Mutating a Minibinder Against a Bacterial Four-Helix Bundle Protein

The surface covered by the binder lay mainly on two helical stretches of a bacterial four-helix bundle protein. One, near the start of the chain, mixed aromatic, small and charged side chains. The other, later in the chain, was rich in acidic residues. The binder was a 77-residue minibinder.

Target sequence: MIKKYNDFRDMSVWQKAFALLRDVYKIIRLFPVEEKYALTDDLRRSANSCVHNIAEGFGRFEAKDKTRFYKISRGSAYEAISQILVAEAEKYTENEIAEDLISRYKEMIEELNALIRTLEK

Starting binder sequence: MLSPEERRAARRRRARRIARLVRALFRARGRDPDIDEAELEELVAEFVERRLSSGPRPAGNLDMADLFVEAYEARRR

Folding the sequences together gives this model.
């Protein structure tokens, strides 16, 4: 069930995470300066972690190593959702933008869950 | 692998999501045009299709919405 890829860029879940990262970079530019070393930095870090841990897992040979990194990516996706909810509550971003990002992070998490399940069999 | 029907549904869902973002951007800028939601969805869907045909990079929904708003406003100048 796991497709064999020559490049992590061909993985659907990596592509979703990368598209999300680009949108995160767009919205954090609009966050107020007092968040620069707080929410802005936290969300940037979480979104980057989602992308880079998928790539790291791709590069690992053993299934247990792969799942370790995919689980870190999944955890970072939940952190990103929590941070976007804060941004929405503080009105740093439009509700529709927050809802779009959260929905897409949930889709990414579903793909990671399926991937982890397959690897852990 | 998605069926042709599933791919069409996914494209429609994406177009609707992007159109909502476009409307939100128009409202935030105070220049919300008098276009109903069905018409906006159609315009956005056509824009996304053309953009993907000419430059197949992964792009977020917000990035695509920004590009649409810029193109839409430029046409009106």

All structures and outcomes described here were computed, and none was measured. Each mutant was made by changing the binder in the running best, and was then compared with that design.

1. The mutation p.Pro58Ile was predicted to improve binding. The starting design could not be placed reliably on the target. In the mutant, the binder's loop residue Ile58 rested against target Gln15, Phe18 and Ala19, and its backbone formed a hydrogen bond to target Arg22. A branched hydrocarbon probably suited this partly aromatic patch, and removing proline may also have freed the loop to fit it. This mutant became the running best.

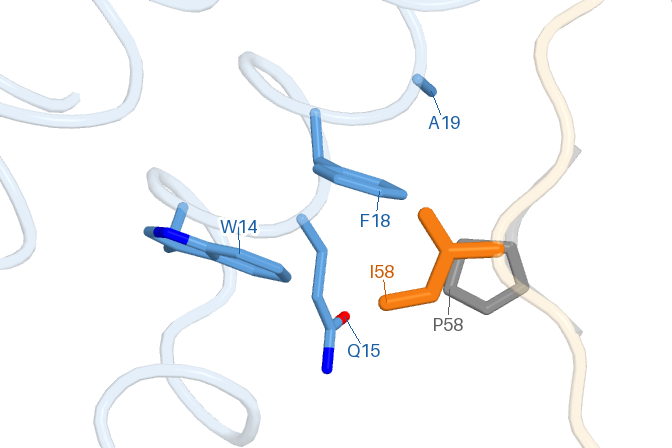
The site of p.Pro58Ile, with the old side chain in gray, the new one in orange, and target Trp14, Gln15, Phe18 and Ala19 in blue. Only one of the repeated predictions is pictured each time, with dashes for its possible hydrogen bonds; the text goes by what most predictions agree on, which may be fewer bonds.

2. With p.Leu21Ala + p.Asp66Asn, predicted affinity was much lower. Leu21, in the binder's first helix, had lain against target Glu96, Ile97 and Asp100, while Asp66, in its third helix, had formed a salt bridge with target Lys26. With one side chain shortened and the other neutralized, no dependable binding mode remained. The two effects could not be separated, and both mutations were discarded.

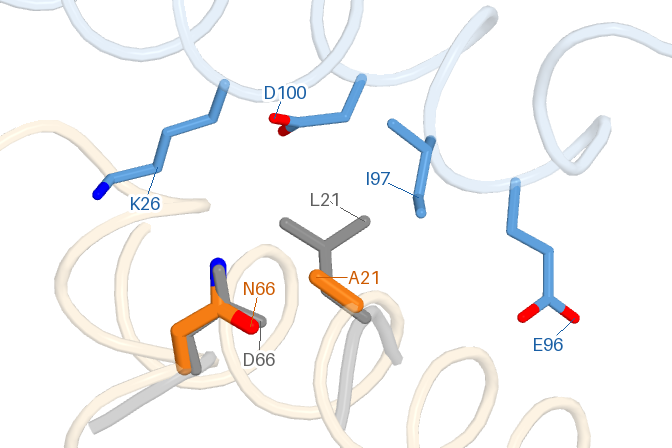
The sites of p.Leu21Ala + p.Asp66Asn, with target Lys26, Glu96, Ile97 and Asp100.

3. The mutation p.Ile58Tyr was predicted to be neutral. Tyrosine kept the contacts with target Gln15 and Phe18 and reached Trp14, but gave up Ala19 and the backbone hydrogen bond to Arg22. The gain apparently balanced the losses, and the binder kept Ile58.

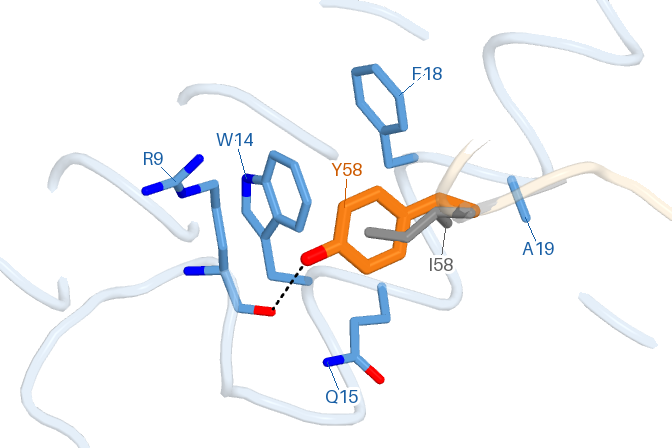
The site of p.Ile58Tyr, with target Trp14, Gln15, Phe18 and Ala19.

4. The mutation p.Arg17Val was computed to be unfavorable. From the binder's first helix, Arg17 had made a hydrogen bond to target Ser103 and a salt bridge with Glu107. Valine, short and uncharged, could supply neither, which may explain why the mutant's placement became uncertain. Arginine was retained.

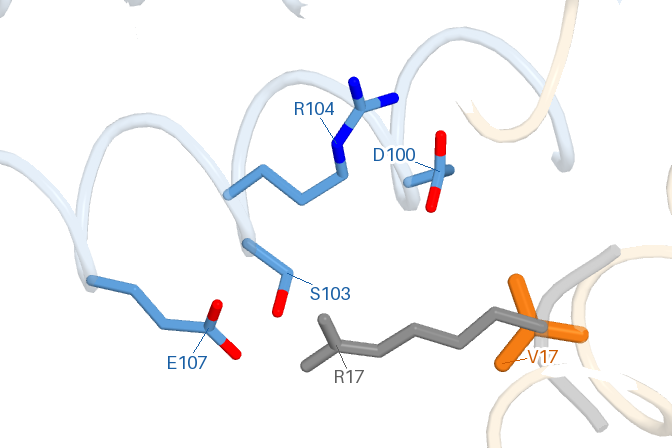
The site of p.Arg17Val, with target Asp100, Ser103, Arg104 and Glu107.

5. Predicted affinity was essentially unchanged by p.Ile58Trp. The indole ring spread across target Arg9, Trp14, Gln15 and Phe18, but the Ala19 contact and the backbone bond to Arg22 were lost. As with tyrosine, the patch accepted a larger ring without rewarding it, so isoleucine stayed.

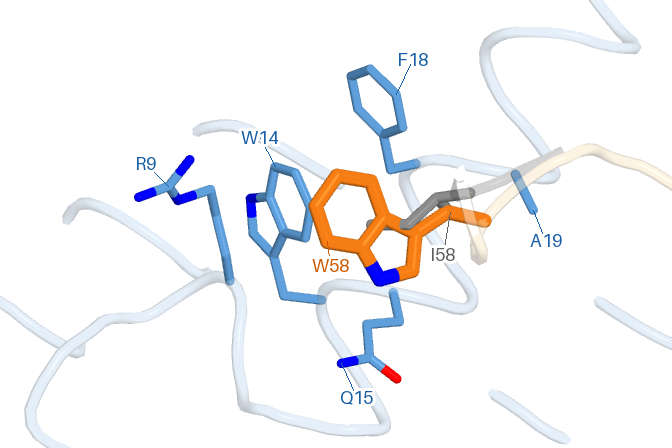
The site of p.Ile58Trp, with target Arg9, Trp14, Gln15, Phe18 and Ala19.

6. The mutation p.Ile58Arg was predicted to be strongly deleterious and was rejected. Isoleucine had covered target Gln15, Phe18 and Ala19, whereas arginine gave no credible complex. Since tyrosine and tryptophan had been tolerated, size alone was an unlikely cause. More probably, a positive charge was ill suited to a largely nonpolar patch flanked by target Arg9 and Arg22.

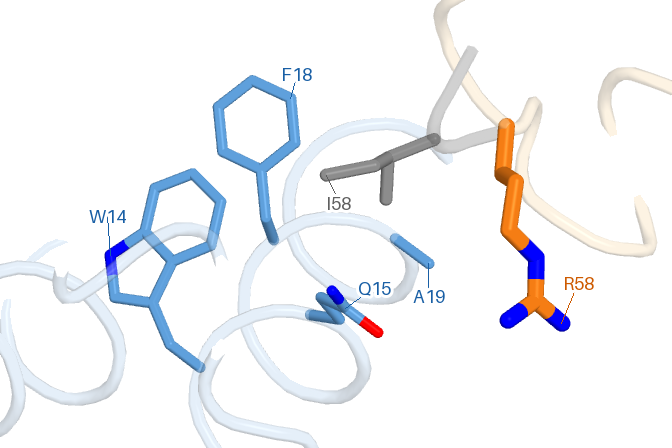
The p.Ile58Arg mutant laid onto the earlier design's pose, with target Trp14, Gln15, Phe18 and Ala19.

7. For p.Asp63Trp, the computed effect was neutral. Asp63, in the binder's third helix, had formed salt bridges with target Arg22 and Lys26. Tryptophan instead lay along target Arg22, Asp23 and Lys26 and hydrogen-bonded to the backbone of Arg22, while its own backbone remained bonded to Asp23. Binder Ile58 lost its contacts with target Ala19 and Arg22. The new interactions seemed only to offset the losses, and aspartate was kept.

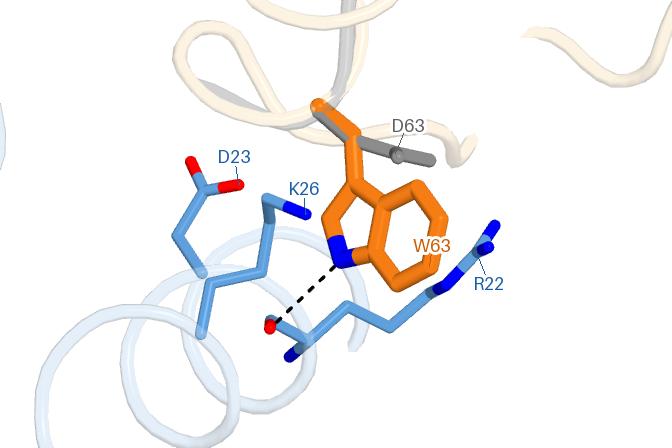
The site of p.Asp63Trp, with target Arg22, Asp23 and Lys26.

8. The mutation p.Asn61Ile was predicted to impair binding severely. Asn61, in the binder's third helix, had linked both target helices, with a backbone hydrogen bond to Asp23, a side-chain hydrogen bond to Asp100, and packing against Asp100 and Arg104. The mutant had no well-defined position, perhaps because isoleucine brought branched, nonpolar bulk into a charged site. It was discarded.

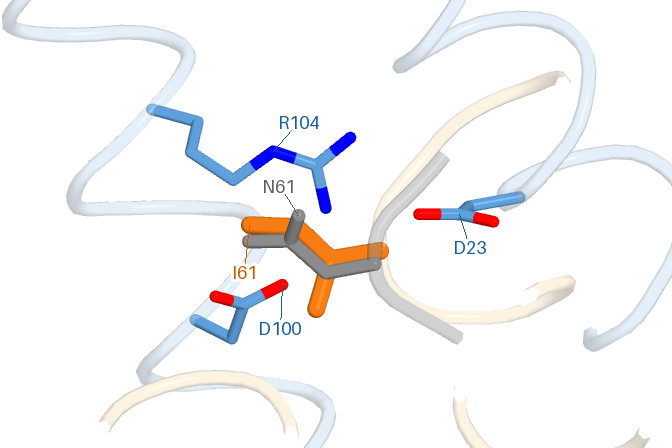
The p.Asn61Ile mutant laid onto the earlier design's pose, with target Asp23, Asp100 and Arg104.

9. With p.Ala28Arg, predicted affinity was higher. Ala28, in the binder's first helix, had only grazed Glu94 in a target loop. Arginine had the length and charge to form a salt bridge with that glutamate, the likely source of the gain. The mutation joined p.Pro58Ile in the running best.

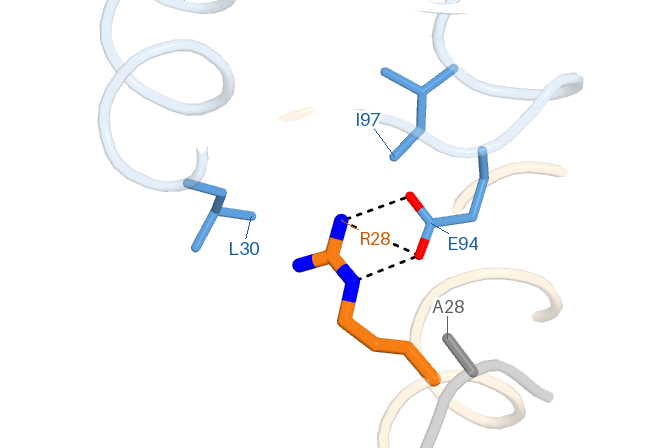
The site of p.Ala28Arg, with target Leu30, Glu94 and Ile97.

10. The mutation p.Leu25Lys was computed to be highly unfavorable. Leu25, in the binder's first helix, had only brushed target Ile97, and lysine made no lasting target contact. Elsewhere, binder Arg27 lost its salt bridge with target Glu96, binder Asn61 its packing against target Asp100, and binder Asp63 its backbone bond to target Asp23. New contacts of binder Arg17 and Arg28 with target Arg104 and Glu94, respectively, did not compensate. Leucine, which was retained, may have helped to hold the binder's helices in place.

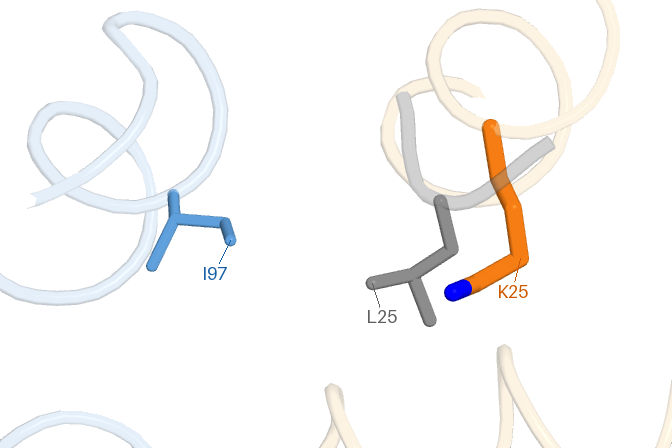
The site of p.Leu25Lys, with target Ile97.

11. Predicted affinity was far lower for p.Arg17Ala + p.Leu21Lys. The first mutation removed the salt bridge with target Glu107, and the second replaced the leucine lying on target Glu96, Ile97 and Asp100. Although lysine might have seemed a match for these acidic neighbors, no reliable complex emerged. Neither mutation was tested alone, and the pair was dropped.

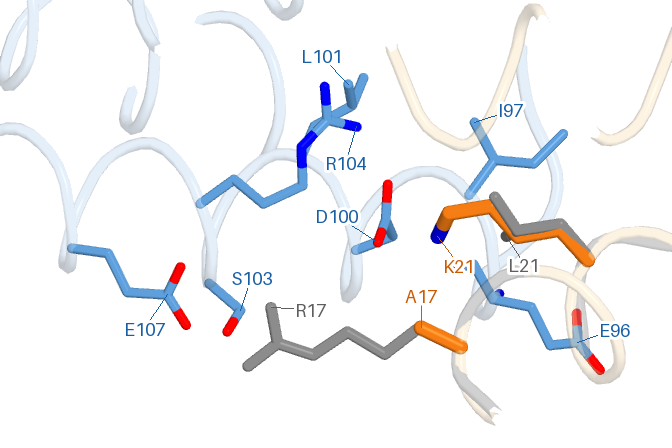
The p.Arg17Ala + p.Leu21Lys mutant laid onto the earlier design's pose, with target Glu96, Ile97, Asp100 and Glu107.

12. The mutation p.Asp63Thr left predicted affinity about the same. Threonine preserved the backbone bond to target Asp23 and the packing against Lys26, and its side chain also hydrogen-bonded to Asp23. This may have made up for the lost salt bridges and for binder Ile58 losing touch with target Ala19 and Arg22. The running best was unchanged.

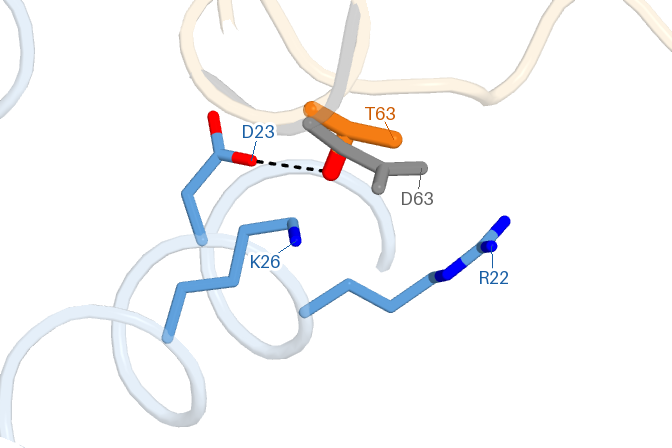
The site of p.Asp63Thr, with target Arg22, Asp23 and Lys26.

13. On its own, p.Leu21Gly was predicted to be highly deleterious. Glycine left no side chain to cover target Glu96, Ile97 and Asp100, and the binder could no longer be positioned with confidence. Glycine also tends to destabilize helices, so both lost packing and a looser first helix may have contributed. Leucine stayed.

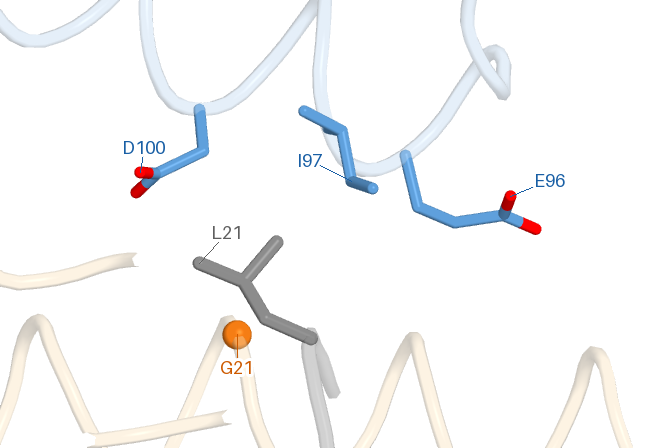
The site of p.Leu21Gly, with target Glu96, Ile97 and Asp100.

14. The mutation p.Gly60Asn was predicted to impair binding greatly. The binder's loop residue Gly60 had made only light contact with target Ala19, Asp23 and Arg104. The mutant was modelled in a different orientation, with the asparagine against target Tyr78. The original arrangement may have needed glycine's small size or backbone freedom, and glycine was kept.

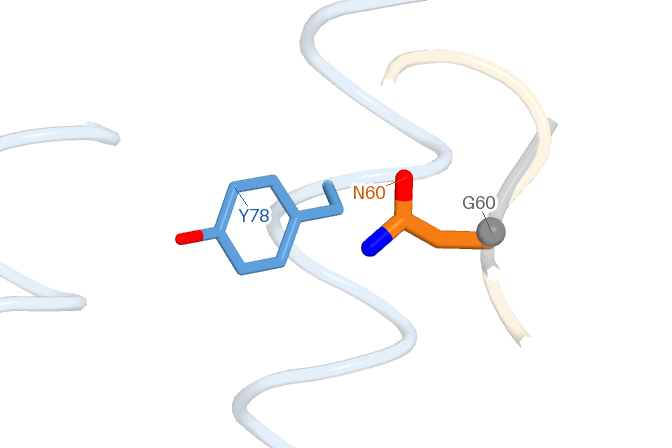
The site of p.Gly60Asn, with the old binder laid onto the new pose beside target Tyr78.

15. Together, p.Arg28Ile + p.Asp66Met were computed to be very unfavorable. Nonpolar side chains replaced the salt-bridge partners of target Glu94 and Lys26, respectively, and no convincing binding mode was found. Loss of charge pairing was a plausible cause, although each mutation's share was unknown. Neither was carried forward.

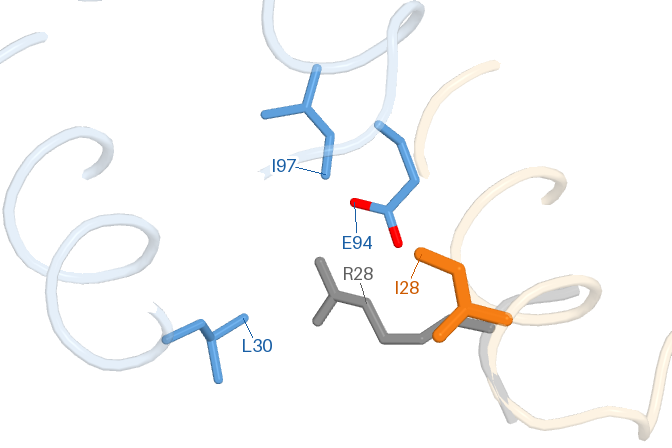
The site of p.Arg28Ile, with the mutant laid onto the earlier design's pose beside target Leu30, Glu94 and Ile97.

16. With p.Leu62Lys, predicted affinity was sharply lower. Leu62, in the binder's third helix, had nestled among target Asp23, Lys26 and Ile97, with its backbone bonded to Asp23. Lysine would have placed a positive charge beside target Lys26 and the nonpolar Ile97, which probably explains why the mutant found no settled position. It was rejected.

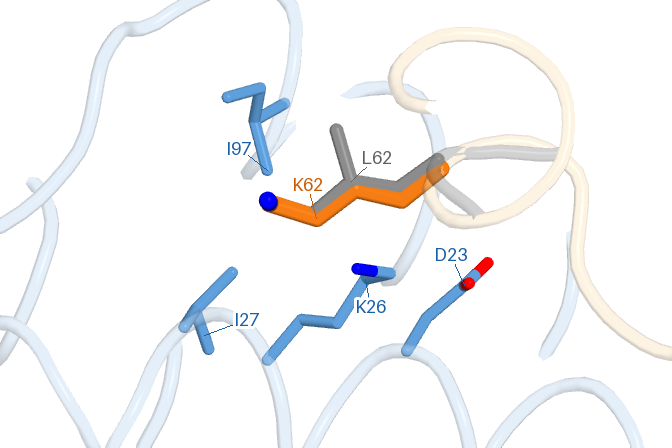
The p.Leu62Lys mutant laid onto the earlier design's pose, with target Asp23, Lys26, Ile27 and Ile97.

17. The pair p.Ala59Val + p.Asp63Glu was predicted to be beneficial. In the binder's loop, Val59 only skimmed target Ala19, as alanine had. Binder Glu63 kept the salt bridge with target Arg22, the backbone bond to Asp23 and the packing against Lys26, but lost the Lys26 salt bridge and came close to the like charge of Asp23. Binder Ile58 also lost its backbone bond to target Arg22. These contacts did not explain the gain, and neither mutation could be credited alone. Both entered the running best.

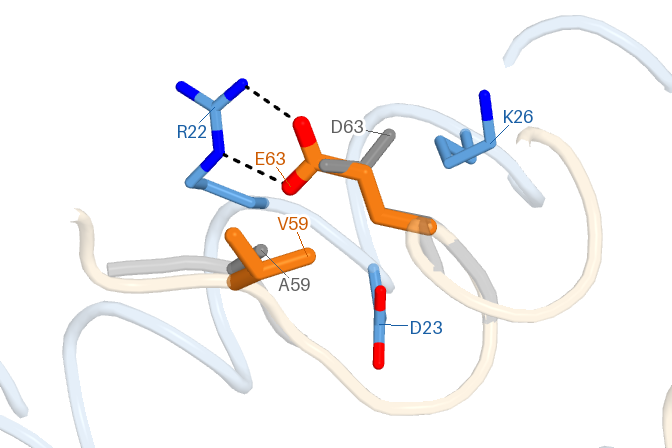
The sites of p.Ala59Val + p.Asp63Glu, with target Arg22, Asp23 and Lys26.

18. The mutation p.Asn61Ala was computed to be unfavorable. Alanine kept the backbone bond to target Asp23 but lost the hydrogen bond to Asp100 and the packing against Asp100 and Arg104. Binder Leu21 and Leu62 also parted from target Glu96 and Lys26, respectively. Taken with the isoleucine mutant, this suggested that the site favored asparagine's polar amide, which was retained.

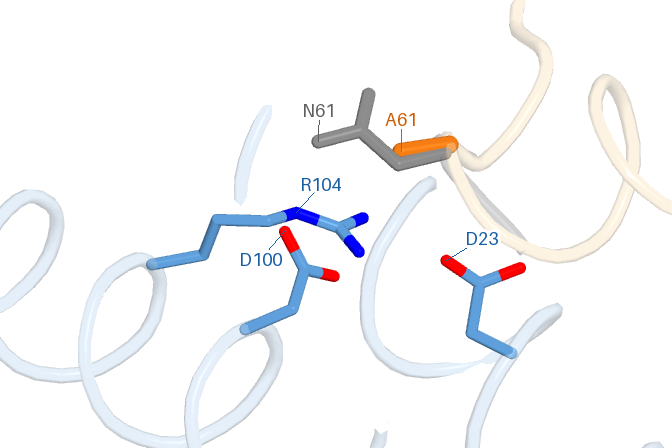
The site of p.Asn61Ala, with target Asp23, Asp100 and Arg104.

The best design overall carried p.Ala28Arg + p.Pro58Ile + p.Ala59Val + p.Asp63Glu. Its predicted affinity was far higher than that of the starting design, and its interface was modelled with confidence.

Final binder sequence: MLSPEERRAARRRRARRIARLVRALFRRRGRDPDIDEAELEELVAEFVERRLSSGPRIVGNLEMADLFVEAYEARRR

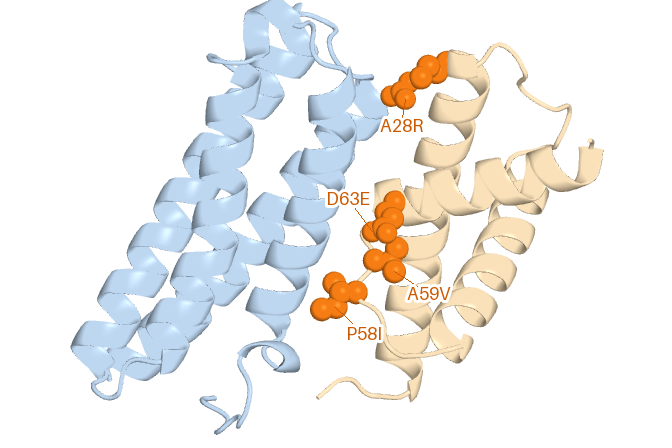
The whole final complex, with the target in pale blue, the binder in pale orange, and the side chains that differ from the start as orange spheres.

Along the binder's first helix, the predictions favored positive charges around a nonpolar anchor. Binder Arg17, Arg20, Arg27 and Arg28 paired with target Glu107, Glu99, Glu96 and Glu94, respectively, although positions 20 and 27 were never varied. Among them, binder Leu21 covered target Ile97 and its acidic neighbors.

In the binder's loop and third helix, the predictions favored a hydrophobic residue at position 58 against target Phe18, where aromatic rings did about as well as isoleucine. They also favored asparagine at 61 and leucine at 62, each spanning both target helices. Binder position 63 tolerated varied side chains, all of which kept the backbone bond to target Asp23. Binder Asp66 paired with target Lys26, though it was changed only in double mutants. The changes to avoid, by these predictions, were a positive charge at binder positions 25, 58 or 62, removal of the Leu21 side chain, nonpolar replacements for Arg17 or Asn61, and asparagine in place of Gly60.